Antibody mutations against a Pectinatus biotin carboxyl carrier protein

The surface covered by the binder in this run was a patch of short strands and neighboring loops on biotin carboxyl carrier protein from Pectinatus, possibly just one domain of it. The patch mixed nonpolar side chains with small polar and charged ones.

The target sequence was: MRKNIYWIVLLCMMMVIGIYQQASAQSVINEKTILSGKVSWTIQPGIMVKQGSALVNIATLTGEITACRASADGIVQEVLVHPGDNIGNGQIVVKIIRE

The binder was an antibody Fv, which started as: VH: QVQLVESGGGLVKPGGSLRLSCAASGFTFSDFVMNWVRQAPGKGLEWVGRIKSKADGYTTDHAAPVKGRFAISRDDSENTLYLQMNSLKTEDTAVYYCTTYLLETSSGELDEFDVWGQGTMVTVSS VL: DIQMTQSPSSLSASVGDRVTITCRAGQSVNMLLNWYQQKPGKAPKLLIYAADTLLSGVPSRFSGSGSGTDFTLTISSLQREDFATYYCQQSKSLYSFGGGTKVEIK

The predicted pose of the binder on its target:
Amino acid sequence: MRKNIYWIVLLCMMMVIGIYQQASAQSVINEKTILSGKVSWTIQPGIMVKQGSALVNIATLTGEITACRASADGIVQEVLVHPGDNIGNGQIVVKIIRE
Amino acid sequence: QVQLVESGGGLVKPGGSLRLSCAASGFTFSDFVMNWVRQAPGKGLEWVGRIKSKADGYTTDHAAPVKGRFAISRDDSENTLYLQMNSLKTEDTAVYYCTTYLLETSSGELDEFDVWGQGTMVTVSS
Amino acid sequence: DIQMTQSPSSLSASVGDRVTITCRAGQSVNMLLNWYQQKPGKAPKLLIYAADTLLSGVPSRFSGSGSGTDFTLTISSLQREDFATYYCQQSKSLYSFGGGTKVEIK
């Protein structure tokens, strides 16, 4: 009887840890650039963004264009690139925490 | 074949008006911003203004010396850019170029290049 | 408008020389700076954008450097076809050109 209760508690704790890890992973979005180029501007960490907000721009002949936009509402957690860096299509450049 | 061809230059008196045209071919004209750049004889290049694409609402910008006197428009159905020049001054004497910057994307890579017309001469003189 | 100051206004050089042209912006343009070449009677041609990115087909003897307010165009070994006028142009806030640098024979 005591062995069965111990294993049940352990299993429940492991389930809670698994649910927490799943939820934490889904709350962070890795935002990828859709264009290759030289970074001209980045958003700052801690800024609140809406879906479609510009996160990273690249330099072009006419100035700059947005290469990465927020895919959902959230707060910028981390910016992985800096102005002057060369980035490639599909590279993760910003992480946001979904609201 | 990508091409820009300016026309409508000529001699005009100070205070007069002139309309320049730029015929475009070989690309989807409505997708791209169009610019006017001028060059006085023996002098450097001077940006005059731009008109943005249809997707960007056809908004215009002008350099300070021509603001309020020049107007940029486009007719996407005729692939034609226009420069209406009013209240012309002798310092507006220049070769006028239309120009744009084309880009192509393939797998997220940008391939960019500039396109210029041959220019059309505008002379403002008494 | 952001004022662009180019120097020198002209220079004389021989084939094989290393040529350096400078451009200073009145305020930071980050790296949003282009370089153009123009030969007499011809329209300008873009060589470099984003301070240091060569257009396809531009010879590797051309290079650009700088960011912020101070920029340099370098021709490592001048060729006969490189005698022309060179312009810098910022694209940070609208557009503006430098005054040009005429590169002459001898």
């Amino acid at each position: 009887m005591r062995k069965n209760i111990y294993w049940i508690v352990l299993l429940c704790m492991m389930m809670v840890i698994g649910i927490y890890q799943q939820a934490s992973a889904q709350s962070v979005i890795n935002e990828k650039t859709i264009l290759s180029g030289k970074v001209s501007w980045t958003i700052q960490p801690g800024i609140m963004v809406k879906q479609g907000s510009a996160l990273v721009n690249i330099a072009t002949l006419t100035g700059e264009i947005t290469a990465c936009r927020a895919s959902a509402d959230g707060i910028v957690q981390e910016v992985l690139v800096h102005p002057g860096d060369n980035i490639g299509n599909g590279q993760i450049v910003v992480k946001i925490i979904r609201e | 074949q990508v091409q820009l061809v300016e026309s409508g230059g000529g001699l005009v008196k100070p205070g007069g008006s002139l309309r320049l045209s730029c015929a475009a071919s070989g690309f989807t004209f409505s997708d791209f911003v169009m610019n006017w750049v001028r060059q006085a004889p023996g002098k450097g290049l001077e940006w005059v203004g731009r008109i943005k694409s249809k997707a960007d609402g056809y908004t215009t910008d002008h350099a300070a010396p021509v603001k309020g006197r020049f107007a940029i428009s486009r007719d996407d159905s005729e692939n034609t850019l226009y420069l209406q020049m009013n209240s012309l001054k002798t310092e507006d004497t220049a070769v006028y170029y239309c120009t744009t910057y084309l880009l192509e994307t393939s797998s997220g890579e940008l391939d960019e290049f500039d396109v210029w017309g041959q220019g059309t001469m505008v002379t403002v003189s008494s | 408008d952001i004022q662009m100051t180019q120097s020198p206004s002209s220079l004389s050089a021989s084939v094989g020389d290393r040529v350096t042209i400078t451009c200073r912006a009145g305020q930071s343009v980050n790296m949003l700076l282009n370089w153009y070449q123009q030969k007499p009677g011809k329209a300008p041609k873009l060589l470099i954008y984003a301070a240091d990115t060569l257009l396809s087909g531009v010879p590797s003897r051309f290079s650009g450097s700088g960011s912020g307010t101070d920029f340099t165009l370098t021709i490592s070994s001048l060729q006969r076809e490189d005698f022309a006028t060179y312009y810098c142009q910022q694209s940070k806030s609208l557009y503006s050109f430098g005054g040009g640098t005429k590169v002459e024979i001898k």

All structures and outcomes here were computed, with each mutation's effect inferred from a predicted interface rather than measured. H: and L: mark the binder's heavy and light chains, and numbering runs sequentially along each chain. Each candidate was built from and compared with the parent sequence, the best design up to that point. The starting design had no reliable pose on the target.

The first candidate changed H:Leu110 to Ile in CDR-H3, where no contacts could yet be assigned. The variant was predicted to preserve affinity. The pose remained uncertain after this swap of similar nonpolar side chains, and the parent sequence stayed.

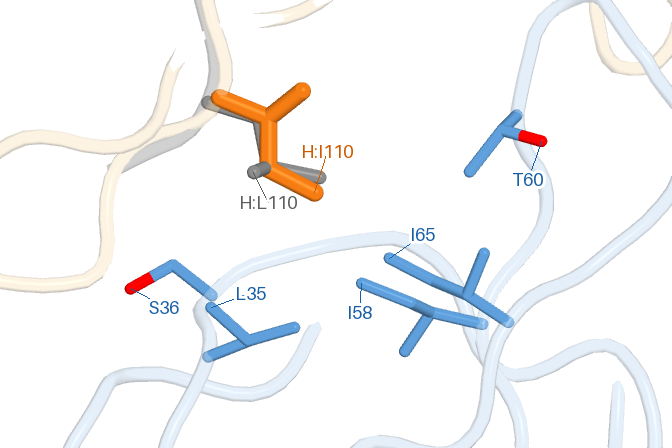
H:Leu110 to Ile near target Leu35, Ser36, Ile58, Thr60 and Ile65, with the old side chain gray, the new one orange and target residues blue. Dashes in these pictures mark polar contacts in a single prediction; some don't hold up in repeat predictions, and the text doesn't count them.

Next came H:Glu112 to Gly in CDR-H3 with L:Leu55 to Phe in CDR-L2, neither original residue having a known partner. Under this pair, predicted affinity went down. With no dependable pose, contacts could not explain the drop, and both were discarded.

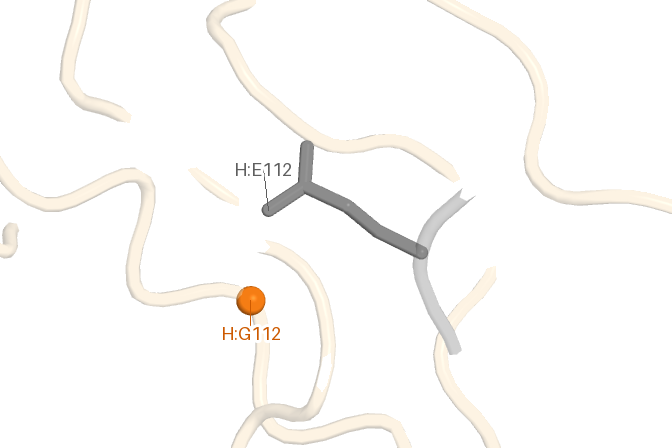
H:Glu112 to Gly, with the old binder laid onto the new pose and no target residue close enough to draw.

Another candidate combined H:Ser107 to Asp in CDR-H3 with L:Asp52 to Val in CDR-L2, again at positions without assignable contacts. Modelled binding got worse. The pair added one negative charge and removed another, but the pose was still unresolved and the cause unclear. Neither was kept.

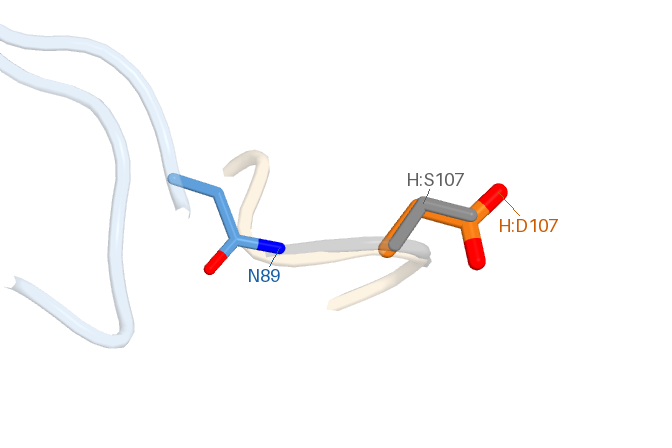
H:Ser107 to Asp beside target Asn89.

L:Asn34 to Leu in CDR-L1 was then paired with L:Ser91 to Tyr in CDR-L3, replacing small polar residues that had no established contacts. Relative to the parent sequence, the prediction strongly favored complex formation, and a credible pose emerged. L:Tyr91 packed against target Leu61, Thr62 and Gly63 and hydrogen bonded to the backbone of Thr60, while L:Leu34 grazed target Leu61. Tyrosine plausibly suited this loop by offering both a broad ring and a hydroxyl, although neither mutation was tested alone. Both entered the parent sequence.

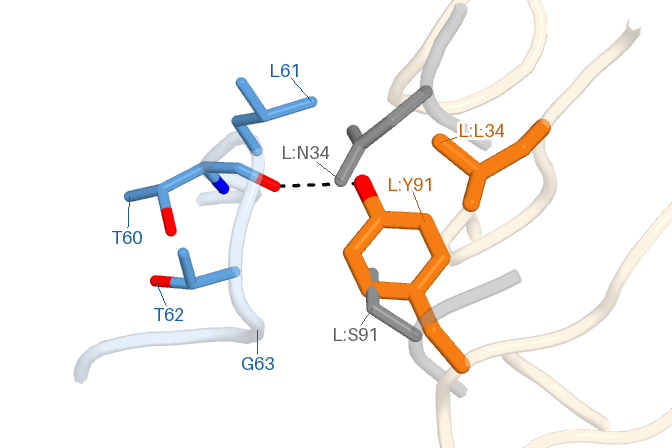
L:Ser91 to Tyr and L:Asn34 to Leu with target Thr60, Leu61, Thr62 and Gly63.

The next mutation was L:Met31 to Ser in CDR-L1, where methionine rested against target Ser40, Pro83 and Gly84. This variant was predicted to lower affinity sharply. The pose became unreliable, probably because short, polar serine could not fill the same space. Methionine stayed.

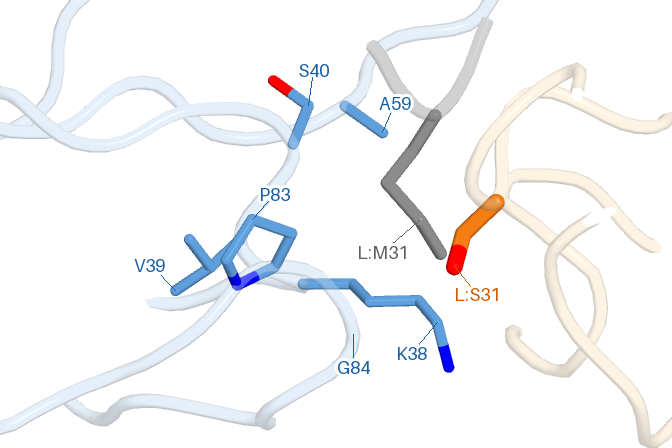
L:Met31 to Ser near target Lys38, Ser40, Pro83 and Gly84.

In CDR-L2, L:Ala50 to Ser came with L:Asp52 to Gly. The alanine lightly touched target Lys38 and Ala59, and the aspartate packed against Lys38 and formed a salt bridge with it. Under these mutations, computed affinity fell steeply. No trustworthy pose remained. Losing the charge pair was a plausible cause, though the serine may have contributed, and both were dropped.

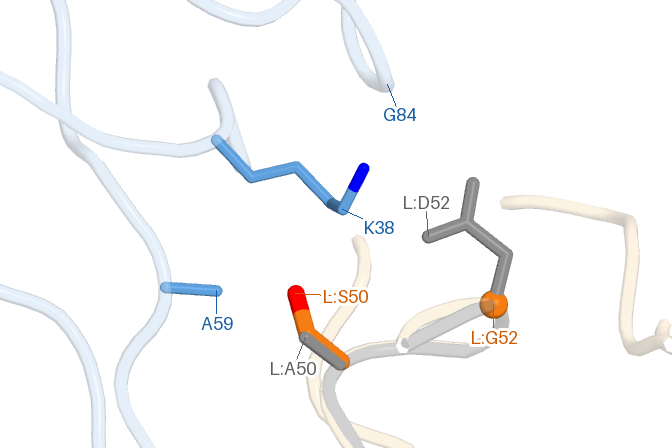
L:Asp52 to Gly and L:Ala50 to Ser, laid onto the earlier design's pose, with target Lys38, Ala59 and Gly84.

L:Tyr49 to Pro altered a framework residue that lay against target Thr60 and Leu61. Here, predicted binding got much worse. The model no longer placed the binder with confidence. Proline removed the aromatic surface and may also have distorted the backbone leading into CDR-L2, so tyrosine was retained.

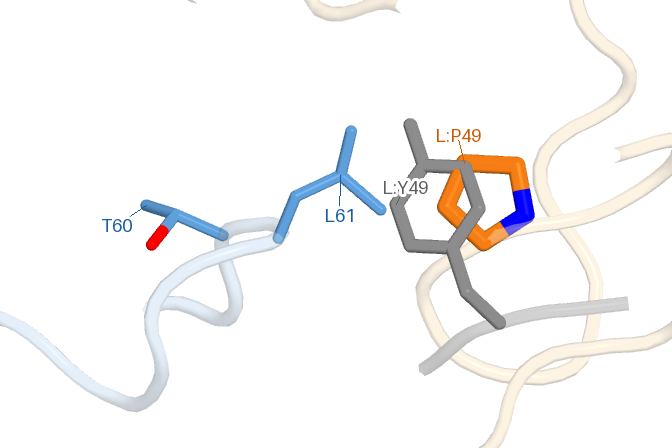
L:Tyr49 to Pro beside target Thr60 and Leu61.

Back in CDR-L1, a candidate changed L:Leu32 to Phe, where leucine contacted target Ala59, Gly63 and Glu64. Compared with the parent sequence, this seemed to favor the modelled complex. The ring settled against target Ser40 and Gly63, perhaps because small residues leave room for a flat side chain. L:Asn30 lost its contacts with target Ser40, Trp41 and Glu64, but CDR-H3 engaged further: H:Tyr101 packed on target Thr62, and the backbones of H:Ser107 and H:Gly108 hydrogen bonded to target Asn89 and Ser36, respectively. The benefit may thus have come partly from a shift across the interface. Phenylalanine was carried forward.

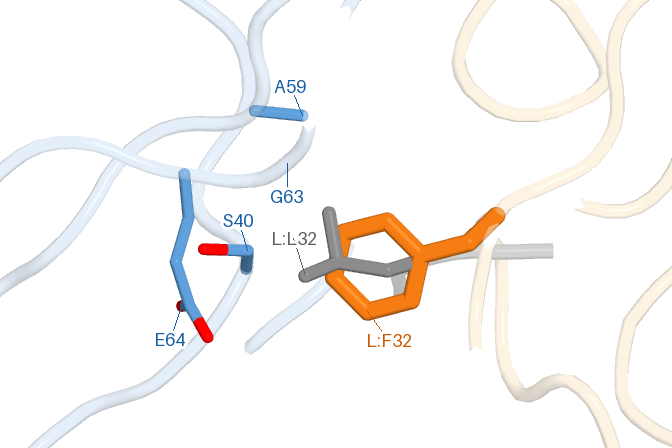
L:Leu32 to Phe with target Ser40, Ala59, Gly63 and Glu64.

L:Leu55 to Gln replaced a CDR-L2 residue that only brushed target Leu61. The variant came out as affinity-preserving in the prediction. Glutamine made no consistent contact, suggesting that the original touch had mattered little. The parent sequence was unchanged.

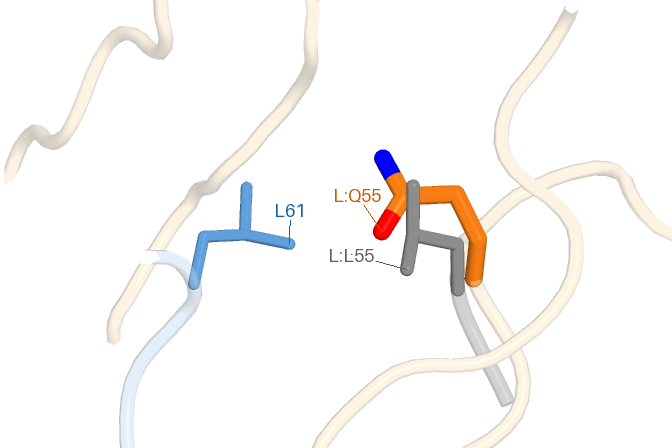
L:Leu55 to Gln near target Leu61.

H:Phe113 to Lys, in CDR-H3, changed another residue in marginal contact with target Leu61. Under this mutation, predicted affinity went up. Lysine touched the same leucine just as lightly, so the contacts did not explain the gain. It joined the parent sequence.

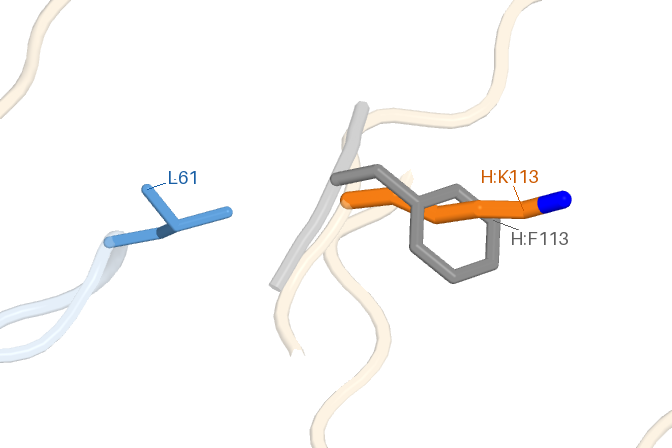
H:Phe113 to Lys near target Leu61.

In CDR-H1, H:Val33 to Thr put a hydroxyl on a side chain that skimmed target Thr62. Computed binding stayed about where it was. Threonine had no steady partner, while L:Asp52 gained packing against target Lys38. The position appeared peripheral, and valine remained.

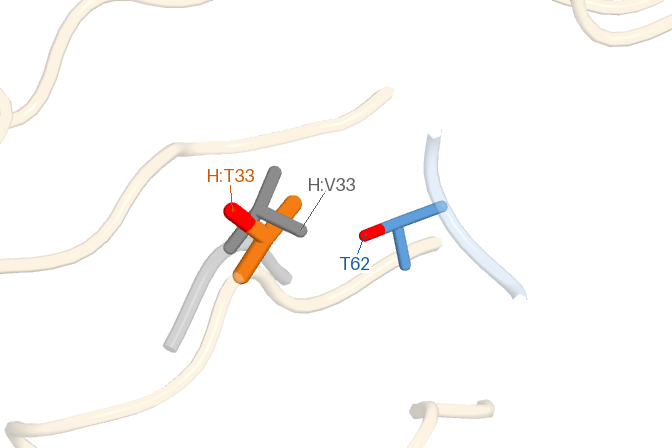
H:Val33 to Thr near target Thr62.

L:Phe32 to Asn replaced the ring lying on target Ser40 and Gly63. Relative to the parent sequence, it was predicted to strongly disfavor complex formation. The pose lost its definition. Phenylalanine had outranked leucine and now asparagine, suggesting a need for broad nonpolar surface here, and it was kept.

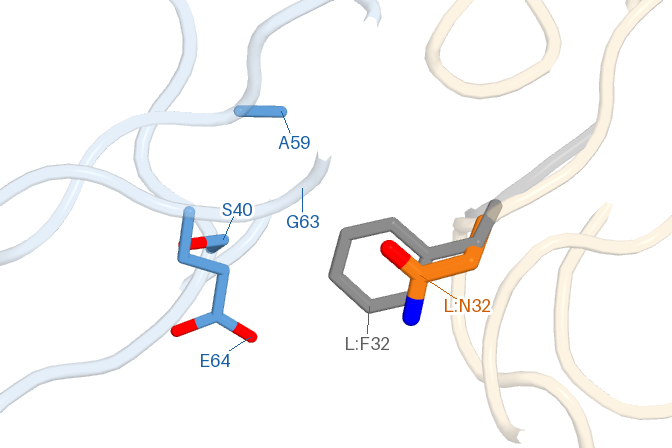
L:Phe32 to Asn with target Ser40, Ala59, Gly63 and Glu64.

L:Met31 to Ser returned in the current parent sequence, where methionine packed on target Lys38 and Ser40. The variant was predicted to be much lower in affinity. A pose survived this time, but serine hardly reached target Lys38. New packing between H:Thr105 and target Leu35 apparently could not compensate, and the mutation was dropped.

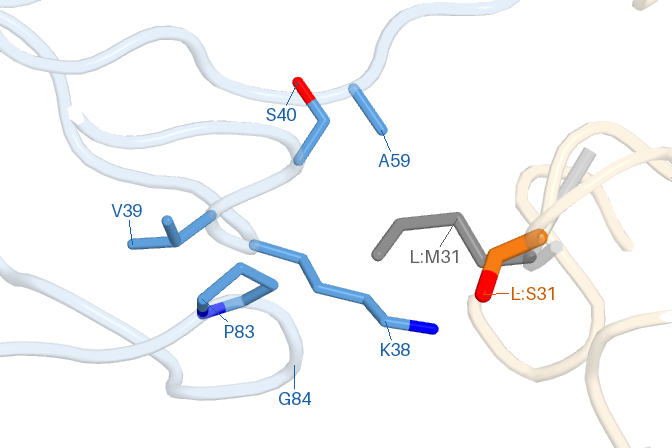
L:Met31 to Ser with target Lys38, Val39, Ser40 and Ala59.

Another candidate joined L:Asn30 to Asp with L:Met31 to Ser. The asparagine had no stable target contact, while methionine still lay on target Lys38 and Ser40. Under the pair, modelled affinity dropped a long way. L:Asp30 found no steady partner either. L:Ser31 hydrogen bonded to target Lys38, L:Asp52 packed on that lysine, and H:Thr105 met target Leu35. Given serine's result alone, lost methionine packing was the likely cause. Neither mutation was kept.

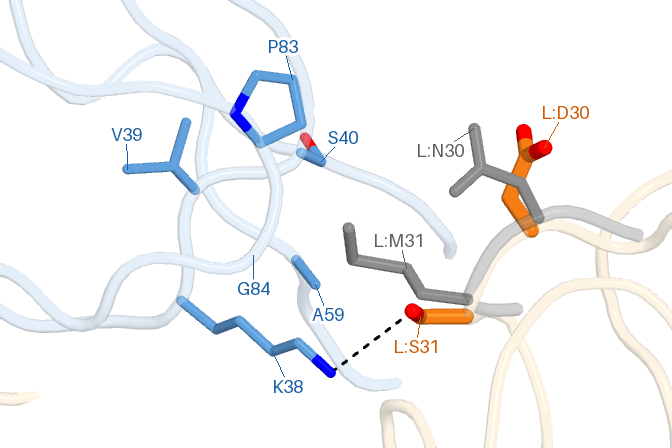
L:Met31 to Ser and L:Asn30 to Asp near target Lys38, Ser40, Pro83 and Gly84.

L:Met31 to Tyr put a larger side chain in place of the one contacting target Lys38 and Ser40. Predicted binding got far worse. Tyrosine packed on target Lys38, Pro83 and Gly84 and hydrogen bonded to the backbones of the latter two. L:Phe32 added contacts with target Ala59 and Glu64, and H:Leu110 traded target Ile58 for Thr60. However, H:Tyr101 left target Thr62, and L:Ala50 lost its backbone hydrogen bond to target Lys38. The rigid ring may have pushed the binder out of position, where flexible methionine could adapt. Methionine stayed.

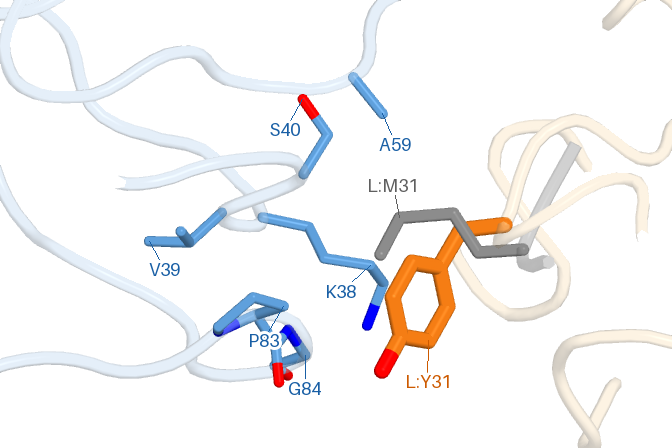
L:Met31 to Tyr with target Lys38, Ser40, Pro83 and Gly84.

The best design therefore carried L:Asn34 to Leu, L:Ser91 to Tyr, L:Leu32 to Phe and H:Phe113 to Lys. It ranked far above the start and had a confidently predicted interface.

Its sequence was: VH: QVQLVESGGGLVKPGGSLRLSCAASGFTFSDFVMNWVRQAPGKGLEWVGRIKSKADGYTTDHAAPVKGRFAISRDDSENTLYLQMNSLKTEDTAVYYCTTYLLETSSGELDEKDVWGQGTMVTVSS VL: DIQMTQSPSSLSASVGDRVTITCRAGQSVNMFLLWYQQKPGKAPKLLIYAADTLLSGVPSRFSGSGSGTDFTLTISSLQREDFATYYCQQYKSLYSFGGGTKVEIK

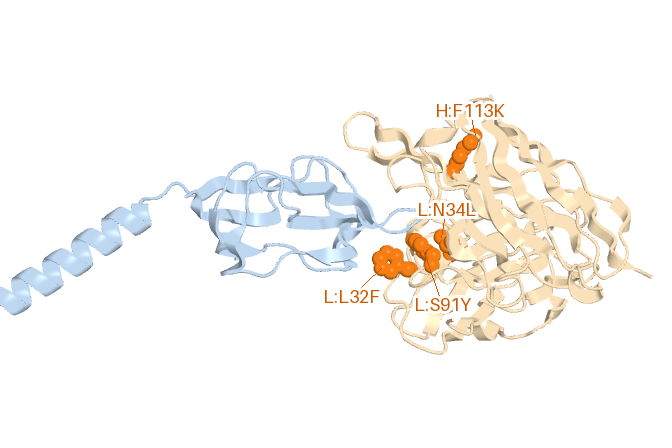
The whole final complex, with the target pale blue, the binder pale orange and side chains that differ from the start shown as orange spheres.

The predictions favored a binder that surrounded the target loop from Thr60 to Gly63, largely with aromatic side chains. L:Tyr91, L:Tyr49, H:Tyr101 and L:Leu46 all packed on target Leu61, and L:Tyr91 and H:Glu112 supplied hydrogen bonds to the loop's backbone. Along the target strand bearing Lys38 and Ser40, they favored a flexible nonpolar residue at L:Met31 and a flat ring at L:Phe32, with the L:Asp52 carboxylate and L:Ala50 backbone engaging the lysine.

CDR-H3 completed the modelled interface. H:Leu110 covered target Leu35 and Ile58, H:Gly108 and H:Glu109 hydrogen bonded to target Ser36, and H:Ser107 reached target Asn89, though these roles were never tested individually in a reliable pose. Lysine was preferred to phenylalanine at H:113 for unclear reasons, while L:55 and H:33 tolerated polar replacements.

The predictions argued against serine or tyrosine at L:31, asparagine at L:32, proline at L:49, and changing L:Ala50 to Ser together with L:Asp52 to Gly. They favored side chains that fitted the existing packing, and new hydrogen bonds at L:31 did not make up for disturbing it.